The starting design is a nanobody that sits against threonylcarbamoyl-AMP synthase from a Legionellales bacterium, gripping it mainly through CDR1 and CDR2. Structures and outcomes alike are computed rather than measured, so each effect on binding is a prediction. Numbering is sequential along each chain, not by an antibody scheme.

Target: MSSQIDLDLIASLLSDGKIIAYPTESCFGLGCDPDNEHALNKILTLKQRSIEQGVIIIGDSFHQLQQYCHSLTTDEVSQMENAWPGPTTYIVPSSTHHWLRGKHSSIGIRVPGHDLARQICTIFAKPIVSTSANPHGLESAKTASMVRHYFHDQVDYIVDEEVGGRQLPSQIVDLKTGKILR

Starting design: EVQLVESGGGLVQAGDSLRLSCTASGRTDDRQPMAWFRQAPGKEREFVSVILEFLDEVDYADSVRGRFSISADSAKNTVYLQMNSLKPEDTAVYYCAVAKRYSLGLEVQEKEVDHWGQGTQVTVSS

Co-folded model of the target and the binder:
């Protein structure tokens, strides 16, 4: 089964600045190389979304994510690592690329519970941008067919696998204040 | 102090469309969800739609799903509600709200609202 998903191809596409769509636990996401501004701008254009809100990035471990963060204590890192892999996104301080932060001095990060999403990050050896696969104001795509309906051939690759089934409860937590945003 | 000003209400016929706007001022944290509620005459205020712009997530009450669309323009601090295929039962005062939090698949409850707008009247004649 895993030999049917060509992870090396996906990693190569990401390295070339391409946009992928891939299943998560609840819906399809759009992803790209977080260090490629042009790729991110392409995603924002497809989604009809402004850069101002920023995006989240996902990785296979905190070690992979740490270069995008700053001002974290050992206890704060442990808190995130105890929740991960899992459904919790943390908002953390960041001075990384403005196209990831938007207008904020922070970024959202997660080590997802979804095995395929982590495997992509592992083979790519970097985090990837993660945002829902829908134009602004429409509901998230839950199938590869719906992704094609929304975006046609403007997404460079669609991982045609099923989403993870029932929704897990998910949270967005501001790490420094403990405030739950979702 | 956060203030929400709705606009775009009016009188229309069944089948028509309207677009409501809500301009927020005084917000320092725009990662909170924004929502629309409505209150028909003699009824309790009910959830209509929510957007969490940070994650580009939206949700709708079943009664409006497929007909209404929520969106945001963060540069203008404005949230919109596009209402298509309007029915007489959509007649209500529509309220913009800032919510404390939002759980995907669950309606925002009134007790989870931090700030309310003044409301704008939508009347749909049959």
């Amino acid at each position: 089964m895993s030999s049917q998903i060509d992870l090396d191809l996906i990693a190569s596409l990401l390295s070339d600045g391409k946009i992928i769509a891939y299943p998560t636990e609840s819906c399809f996401g759009l992803g790209c190389d977080p260090d490629n501004e042009h790729a991110l701008n392409k995603i924002l254009t497809l989604k009809q979304r402004s850069i101002e809100q920023g995006v989240i990035i996902i990785g296979d471990s905190f070690h992979q994510l740490q270069q995008y963060c700053h001002s974290l204590t050992t206890d704060e890192v442990s808190q995130m690592e105890n929740a991960w892999p899992g459904p919790t996104t943390y908002i953390v301080p960041s001075s990384t690329h403005h196209w990831l932060r938007g207008k904020h001095s922070s970024i959202g990060i997660r080590v997802p519970g979804h095995d395929l999403a982590r495997q992509i990050c592992t083979i790519f050896a970097k985090p990837i941008v993660s945002t829902s696969a829908n134009p602004h104001g429409l509901e998230s795509a839950k199938t590869a067919s719906m992704v094609r309906h929304y975006f046609h051939d403007q997404v460079d690759y669609i991982v045609d696998e099923e989403v993870g089934g029932r929704q897990l409860p998910s949270q967005i937590v501001d790490l420094k204040t403990g405030k739950i945003l979702r | 102090e956060v203030q929400l000003v709705e606009s775009g209400g009016g009188l229309v016929q069944a089948g028509d469309s309207l677009r409501l706007s809500c301009t927020a001022s005084g917000r320092t944290d725009d990662r909170q969800p924004m929502a629309w509620f409505r209150q028909a005459p003699g009824k309790e205020r009910e959830f209509v739609s929510v957007i969490l712009e940070f994650l580009d997530e939206v949700d709708y009450a079943d009664s409006v799903r497929g007909r209404f669309s929520i969106s945001a323009d963060s540069a203008k601090n404005t949230v919109y509600l596009q209402m298509n295929s309007l029915k007489p039962e959509d007649t209500a005062v529509y309220y913009c709200a800032v919510a404390k939090r939002y759980s995907l698949g669950l309606e925002v409850q009134e007790k989870e609202v931090d700030h309310w707008g003044q409301g704008t009247q939508v009347t749909v004649s049959s």

The binder's Phe54 and Leu55 rest on a hydrophobic patch formed by target Ile56, Ile91 and Ile172, and its Arg31 lies along target Ile91, His104 and Leu181. Around them, binder Asp29, Asp30, Asp56 and Glu57 form salt bridges with target Lys179, Lys103, Lys47 and Arg182, respectively.

The P33Y mutant is predicted to associate less readily than the starting design, which remains the running best. Pro33 in CDR1 only grazes target Leu181, and the mutant has no reliable pose. That light contact explains little, though proline may help shape the loop.

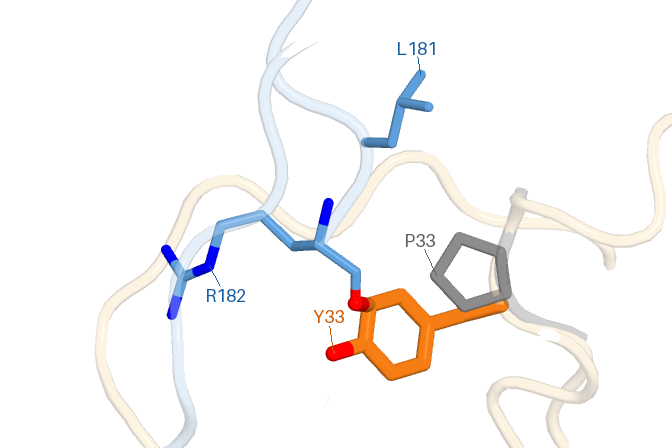
P33Y near target Leu181 and Arg182, with the old side chain gray, the new one orange and target residues blue. Here and below, any dashes link polar atoms that lie close in one sampled model; the discussion ignores those that don't recur across predictions.

With D30S and R101Y, the modelled binder holds the target far more loosely. Serine cannot keep Asp30's salt bridge to target Lys103, while tyrosine replaces a CDR3 arginine that brushes target Ile180 and Leu181. No dependable pose emerges, and the blame cannot be divided.

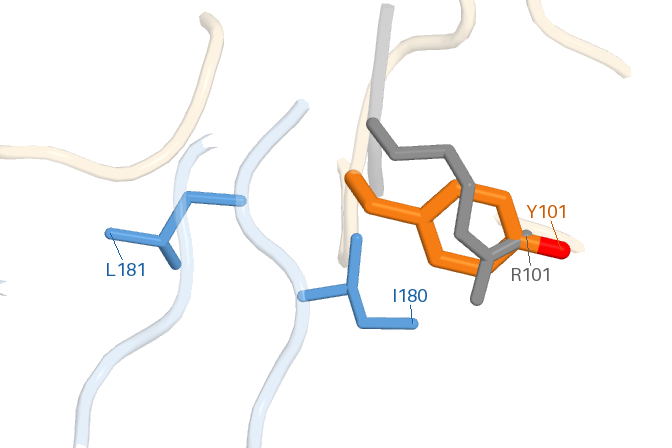
R101Y beside target Ile180 and Leu181.

With D56L in place, the binder is expected to bind much worse. Asp56 in CDR2 pairs with target Lys47, lies against Arg49 and hydrogen-bonds to His136. Leucine leaves the placement uncertain, probably because it offers this polar, basic site neither charge nor a side-chain hydrogen bond.

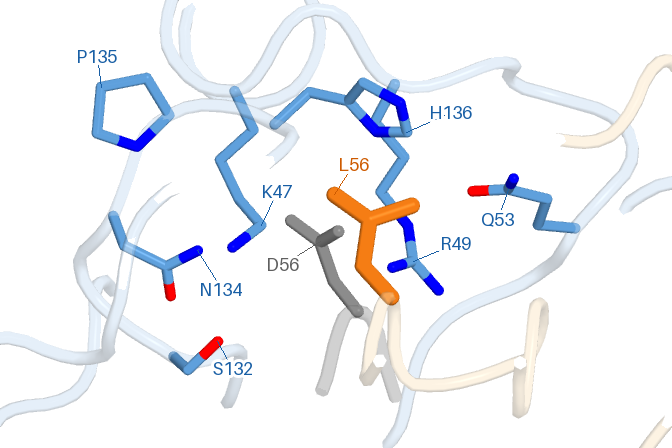
D56L among target residues including Lys47, Arg49, Ser132 and His136.

V58Y improves predicted affinity and becomes the running best. Val58 in CDR2 rests against target Gly137 and Glu139, whereas tyrosine reaches the Gly137 backbone with a hydrogen bond. Binder Asp30 also trades target Lys103 for His104, and binder Glu53 and Asn77 gain hydrogen bonds to target Gln53 and Lys103. The benefit may therefore come from a wider resettling.

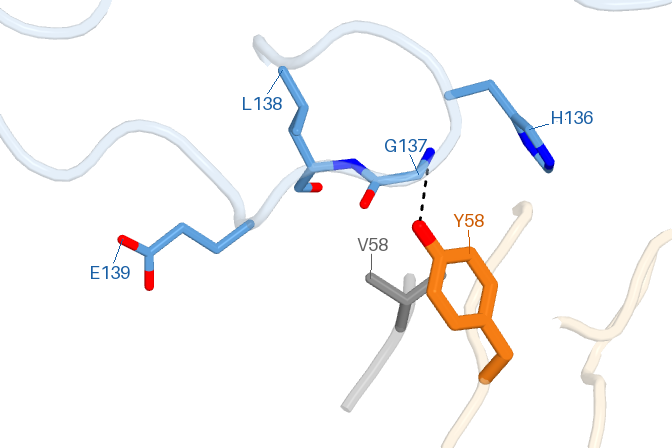
V58Y alongside target His136, Gly137, Leu138 and Glu139.

The computed affinity of the D30W mutant comes out far behind the running best. Asp30 hydrogen-bonds to target His104, and tryptophan gives no convincing pose. A bulky, uncharged ring seems ill suited to this spot beside target Lys103.

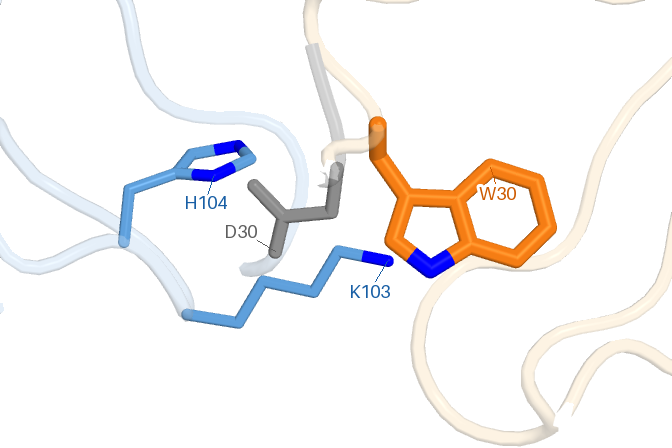
D30W near target Lys103 and His104, with the mutant laid onto the earlier design's pose.

The mutant carrying R31D and L104M is predicted to associate much less readily, and it has no settled pose. Arg31 spans target Ile91 and His104 and hydrogen-bonds to Ser106, a reach that aspartate probably lacks. The binder's Leu104 in CDR3 touches target Pro169, so its replacement may also contribute.

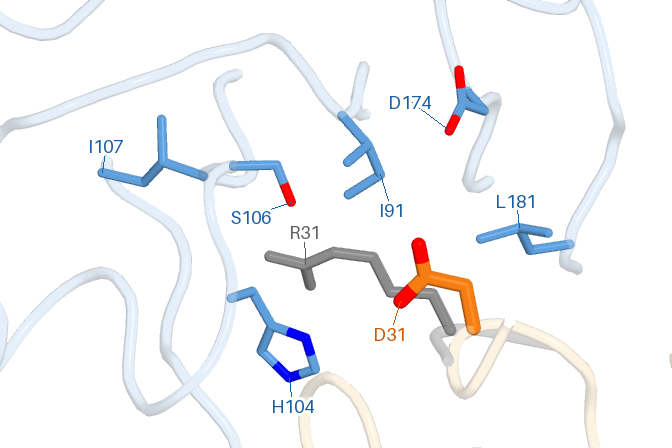
R31D facing target residues including Ile91, His104, Ser106 and Asp174.

L55R with D56G makes the modelled binding far looser, again without a trustworthy pose. Leu55 lies against target Ile172 and Arg182, where arginine would bring positive charge beside a hydrophobic group and a like charge. Glycine removes the side chain with which Asp56 engages target His136. Either could be costly.

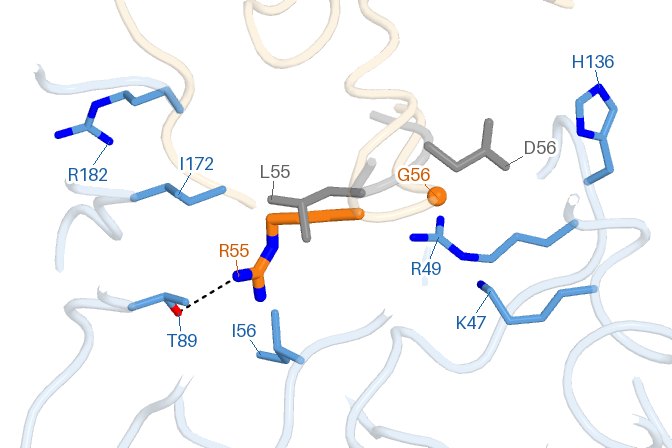
L55R and D56G amid target residues including Arg49, His136, Ile172 and Arg182.

With Y58R in place, the binder is expected to bind far worse. Tyr58 hydrogen-bonds to the backbone of target Gly137, and although arginine can also donate such bonds, the mutant cannot be placed with confidence. Its charge or flexibility may be unwelcome here.

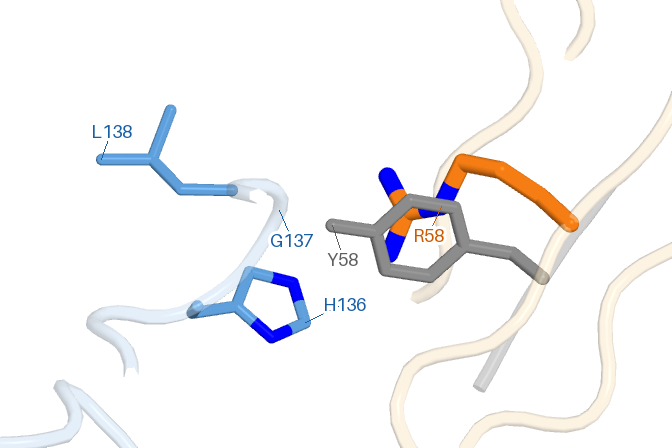
Y58R next to target His136, Gly137 and Leu138.

R101F weakens predicted affinity. Both arginine and phenylalanine lean on target Leu181, and binder Glu53 even gains contact with target Gln53. The contacts do not account for the decline.

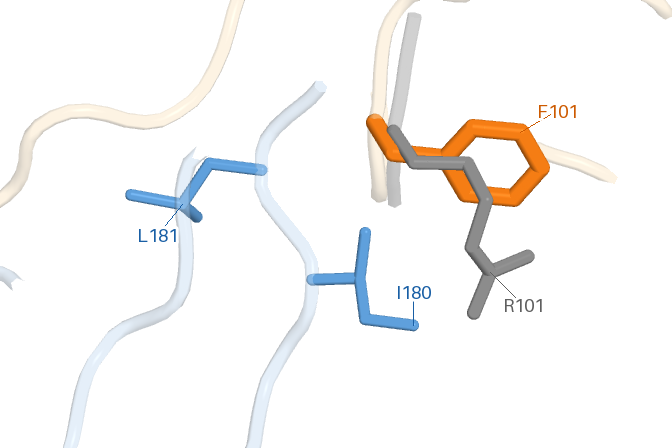
R101F beside target Ile180 and Leu181.

The computed affinity of the mutant with R31Y and L55I comes out ahead, making it the running best. Tyr31 keeps arginine's contacts with target Ile91 and His104 and a hydrogen bond to Ser106, and adds Leu181. A hydroxyl-tipped ring plausibly suits this partly hydrophobic surface. Ile55 keeps leucine's partners, while binder Phe54 shifts from target Ile172 to Val55 and Ile56, and binder Asp30 loses its bond to target His104. Neither substitution can take sole credit.

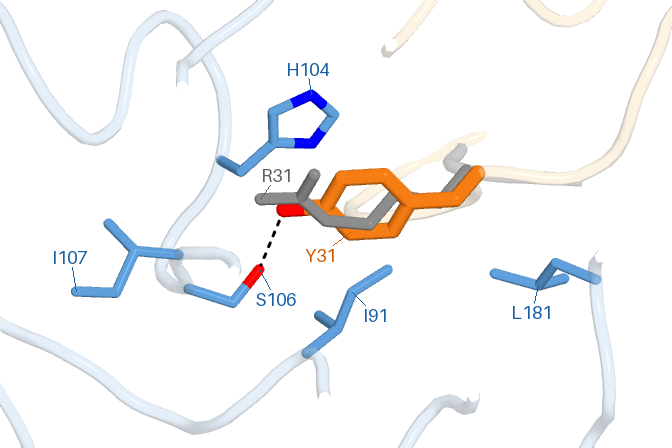
R31Y against target Ile91, His104, Ser106, Ile107 and Leu181.

The Y31G and F54R mutant is predicted to associate far less readily. Glycine gives up nearly all of Tyr31's contacts. Arg54 keeps the backbone hydrogen bond to target Arg49 but leaves Gly54, Val55 and Ile56 for Ile91, His104 and Ser106, the surface tyrosine has vacated. Its new hydrogen bonds apparently cannot replace the lost aromatic packing.

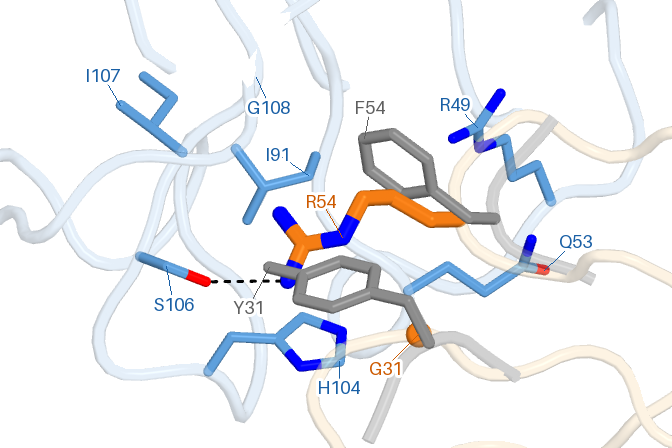
F54R and Y31G among target residues including Arg49, Ile91, His104 and Ser106.

With Y31L and E53T, the modelled binder holds the target much more loosely. Of tyrosine's partners, Leu31 retains only target His104. Thr53 keeps the backbone hydrogen bond to target Gln53 but no longer packs against it, and binder Asp56 loses a salt bridge it had formed with target Arg49. The shorter side chains probably cover too little surface.

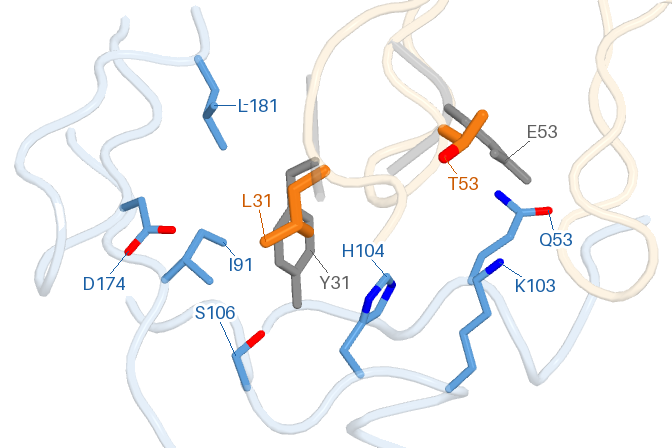
Y31L and E53T near target residues including Gln53, Ile91, His104 and Leu181.

With Y31W and D56Y in place, the binder is expected to bind far worse. Trp31 covers tyrosine's surface but lacks its hydrogen bond to target Ser106. Tyr56 bonds to target His136, giving up aspartate's salt bridge to Arg49 and hydrogen bond to Gln53. Binder Phe54 also leaves target Val55 and Ile56, suggesting that the added bulk displaces it.

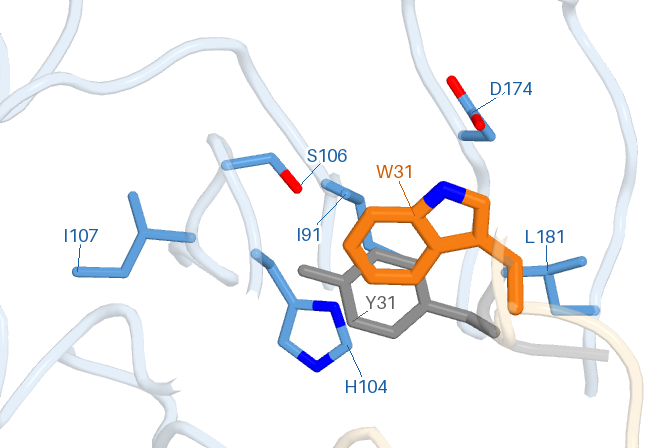
Y31W beside target residues including Ile91, His104, Ser106 and Leu181.

D29N with Y58L leaves predicted affinity about as it is, so neither is carried forward. Binder position 29 in CDR1 only skims the target with either side chain. Leu58 loses the hydrogen bond to target Gly137 and finds no lasting contact, which suggests that this bond is dispensable by now.

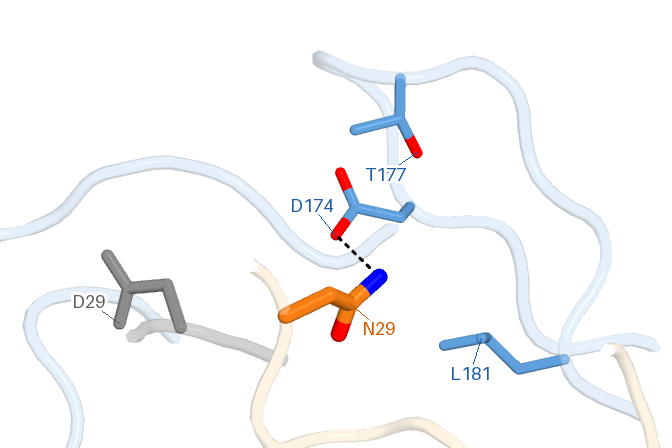
D29N near target Asp174, Thr177 and Leu181, with the old binder laid onto the new pose.

The computed affinity of the Y102D mutant falls far behind the running best. Tyr102 in CDR3 rests on target Arg182 and pairs backbone to backbone with Leu181. Aspartate moves that pairing to Ile180 and forms a salt bridge with Lys179, while binder Leu52 loses contact with target Arg182. The new charge pair seems a poor exchange for the original seating.

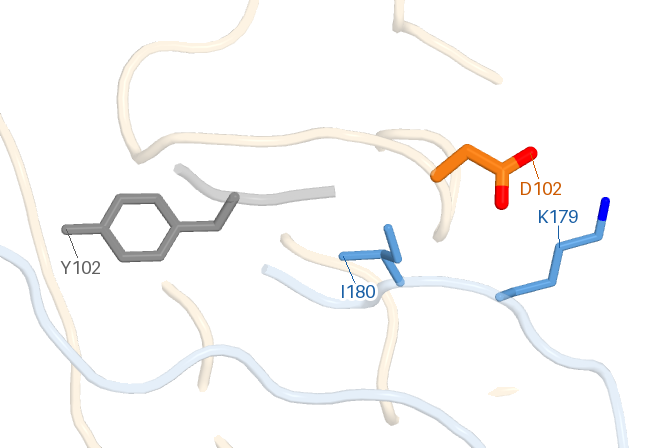
Y102D near target Lys179 and Ile180, with the old binder laid onto the new pose.

The mutant with Y31E and E57D is predicted to associate much less readily, with no reliable pose. Glutamate puts negative charge where Tyr31 covers target Ile91 and Leu181. Aspartate keeps the charge of Glu57 but may be too short for its salt bridge to target Arg182. The effects cannot be separated.

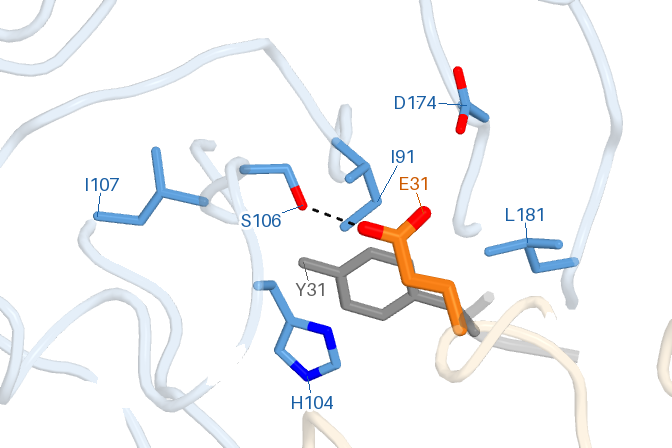
Y31E facing target residues including Ile91, His104, Ser106 and Asp174.

With D30E and L104P, the modelled binder holds the target more tightly and becomes the running best. Asp30 has no lasting contact by this stage, whereas the longer glutamate hydrogen-bonds to target His104. Proline at binder position 104 meets target Arg182 instead of Pro169 and may stiffen CDR3. Binder Asp29 regains its salt bridge to target Lys179, and binder Asp56 moves from target Arg49 and Gln53 to His136. The gain belongs to the pair.

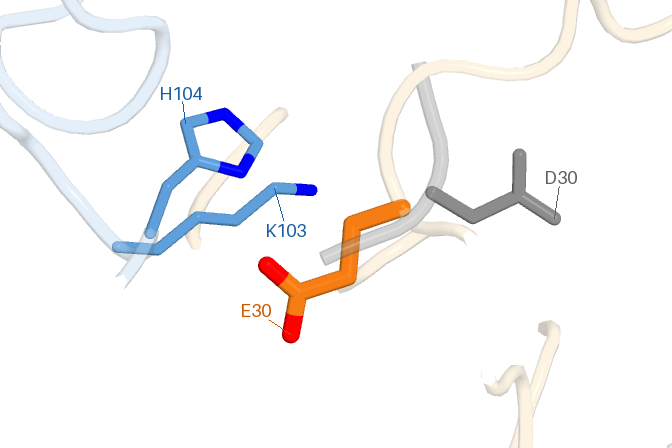
D30E beside target Lys103 and His104.

With I55L and E57L in place, the binder is expected to bind far worse, and its pose becomes uncertain. Ile55 lies against target Ile172 and Arg182, as leucine did in earlier designs. Suspicion therefore falls more on losing Glu57's salt bridge to target Arg182, though this is not tested alone.

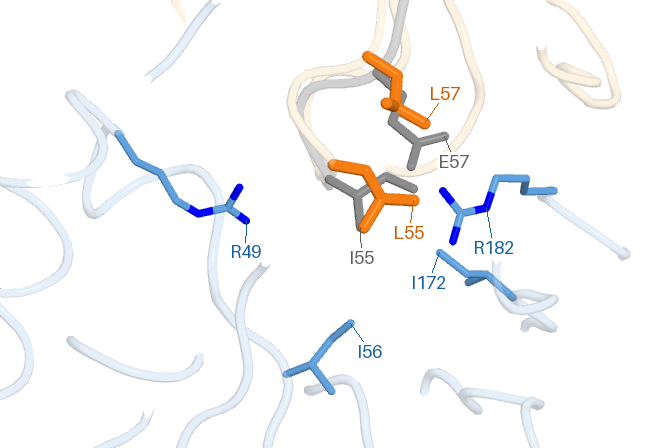
I55L and E57L near target Arg49, Ile56, Ile172 and Arg182.

The best design overall carries D30E, R31Y, L55I, V58Y and L104P. It is predicted to bind far better than the start, with moderate confidence in the interface.

Final design: EVQLVESGGGLVQAGDSLRLSCTASGRTDEYQPMAWFRQAPGKEREFVSVILEFIDEYDYADSVRGRFSISADSAKNTVYLQMNSLKPEDTAVYYCAVAKRYSPGLEVQEKEVDHWGQGTQVTVSS

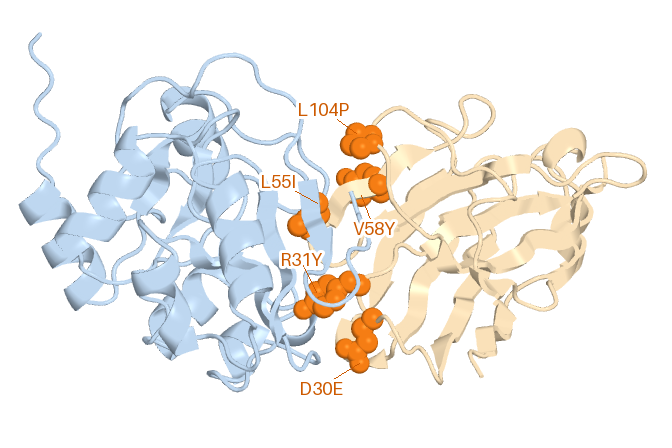
The whole final complex, with the target pale blue, the binder pale orange and side chains that differ from the start as orange spheres.

The predictions favor a hydrophobic center bordered by acids. In the center, the binder has Tyr31 covering target Ile91, His104 and Leu181 and bonding to Ser106, Phe54 on target Val55 and Ile56, and a branched aliphatic residue at 55 against target Ile172. At the border, they favor binder Glu30 toward target His104, Asp56 toward His136 and Glu57 toward Arg182. In CDR3 they favor keeping Arg101 and Tyr102 along target Ile180 and Leu181, with Pro104 beside Arg182. Tyr58 helps when introduced, but has no steady contact in the final model.

The clearest substitutions to avoid, each tested alone, are tryptophan at binder position 30, tyrosine at 33, leucine at 56, arginine at 58, phenylalanine at 101 and aspartate at 102. Acidic, smaller or bulkier replacements for Tyr31, arginine at 54 or 55, and replacements for Glu57 also fare badly in the predictions, though only in paired substitutions.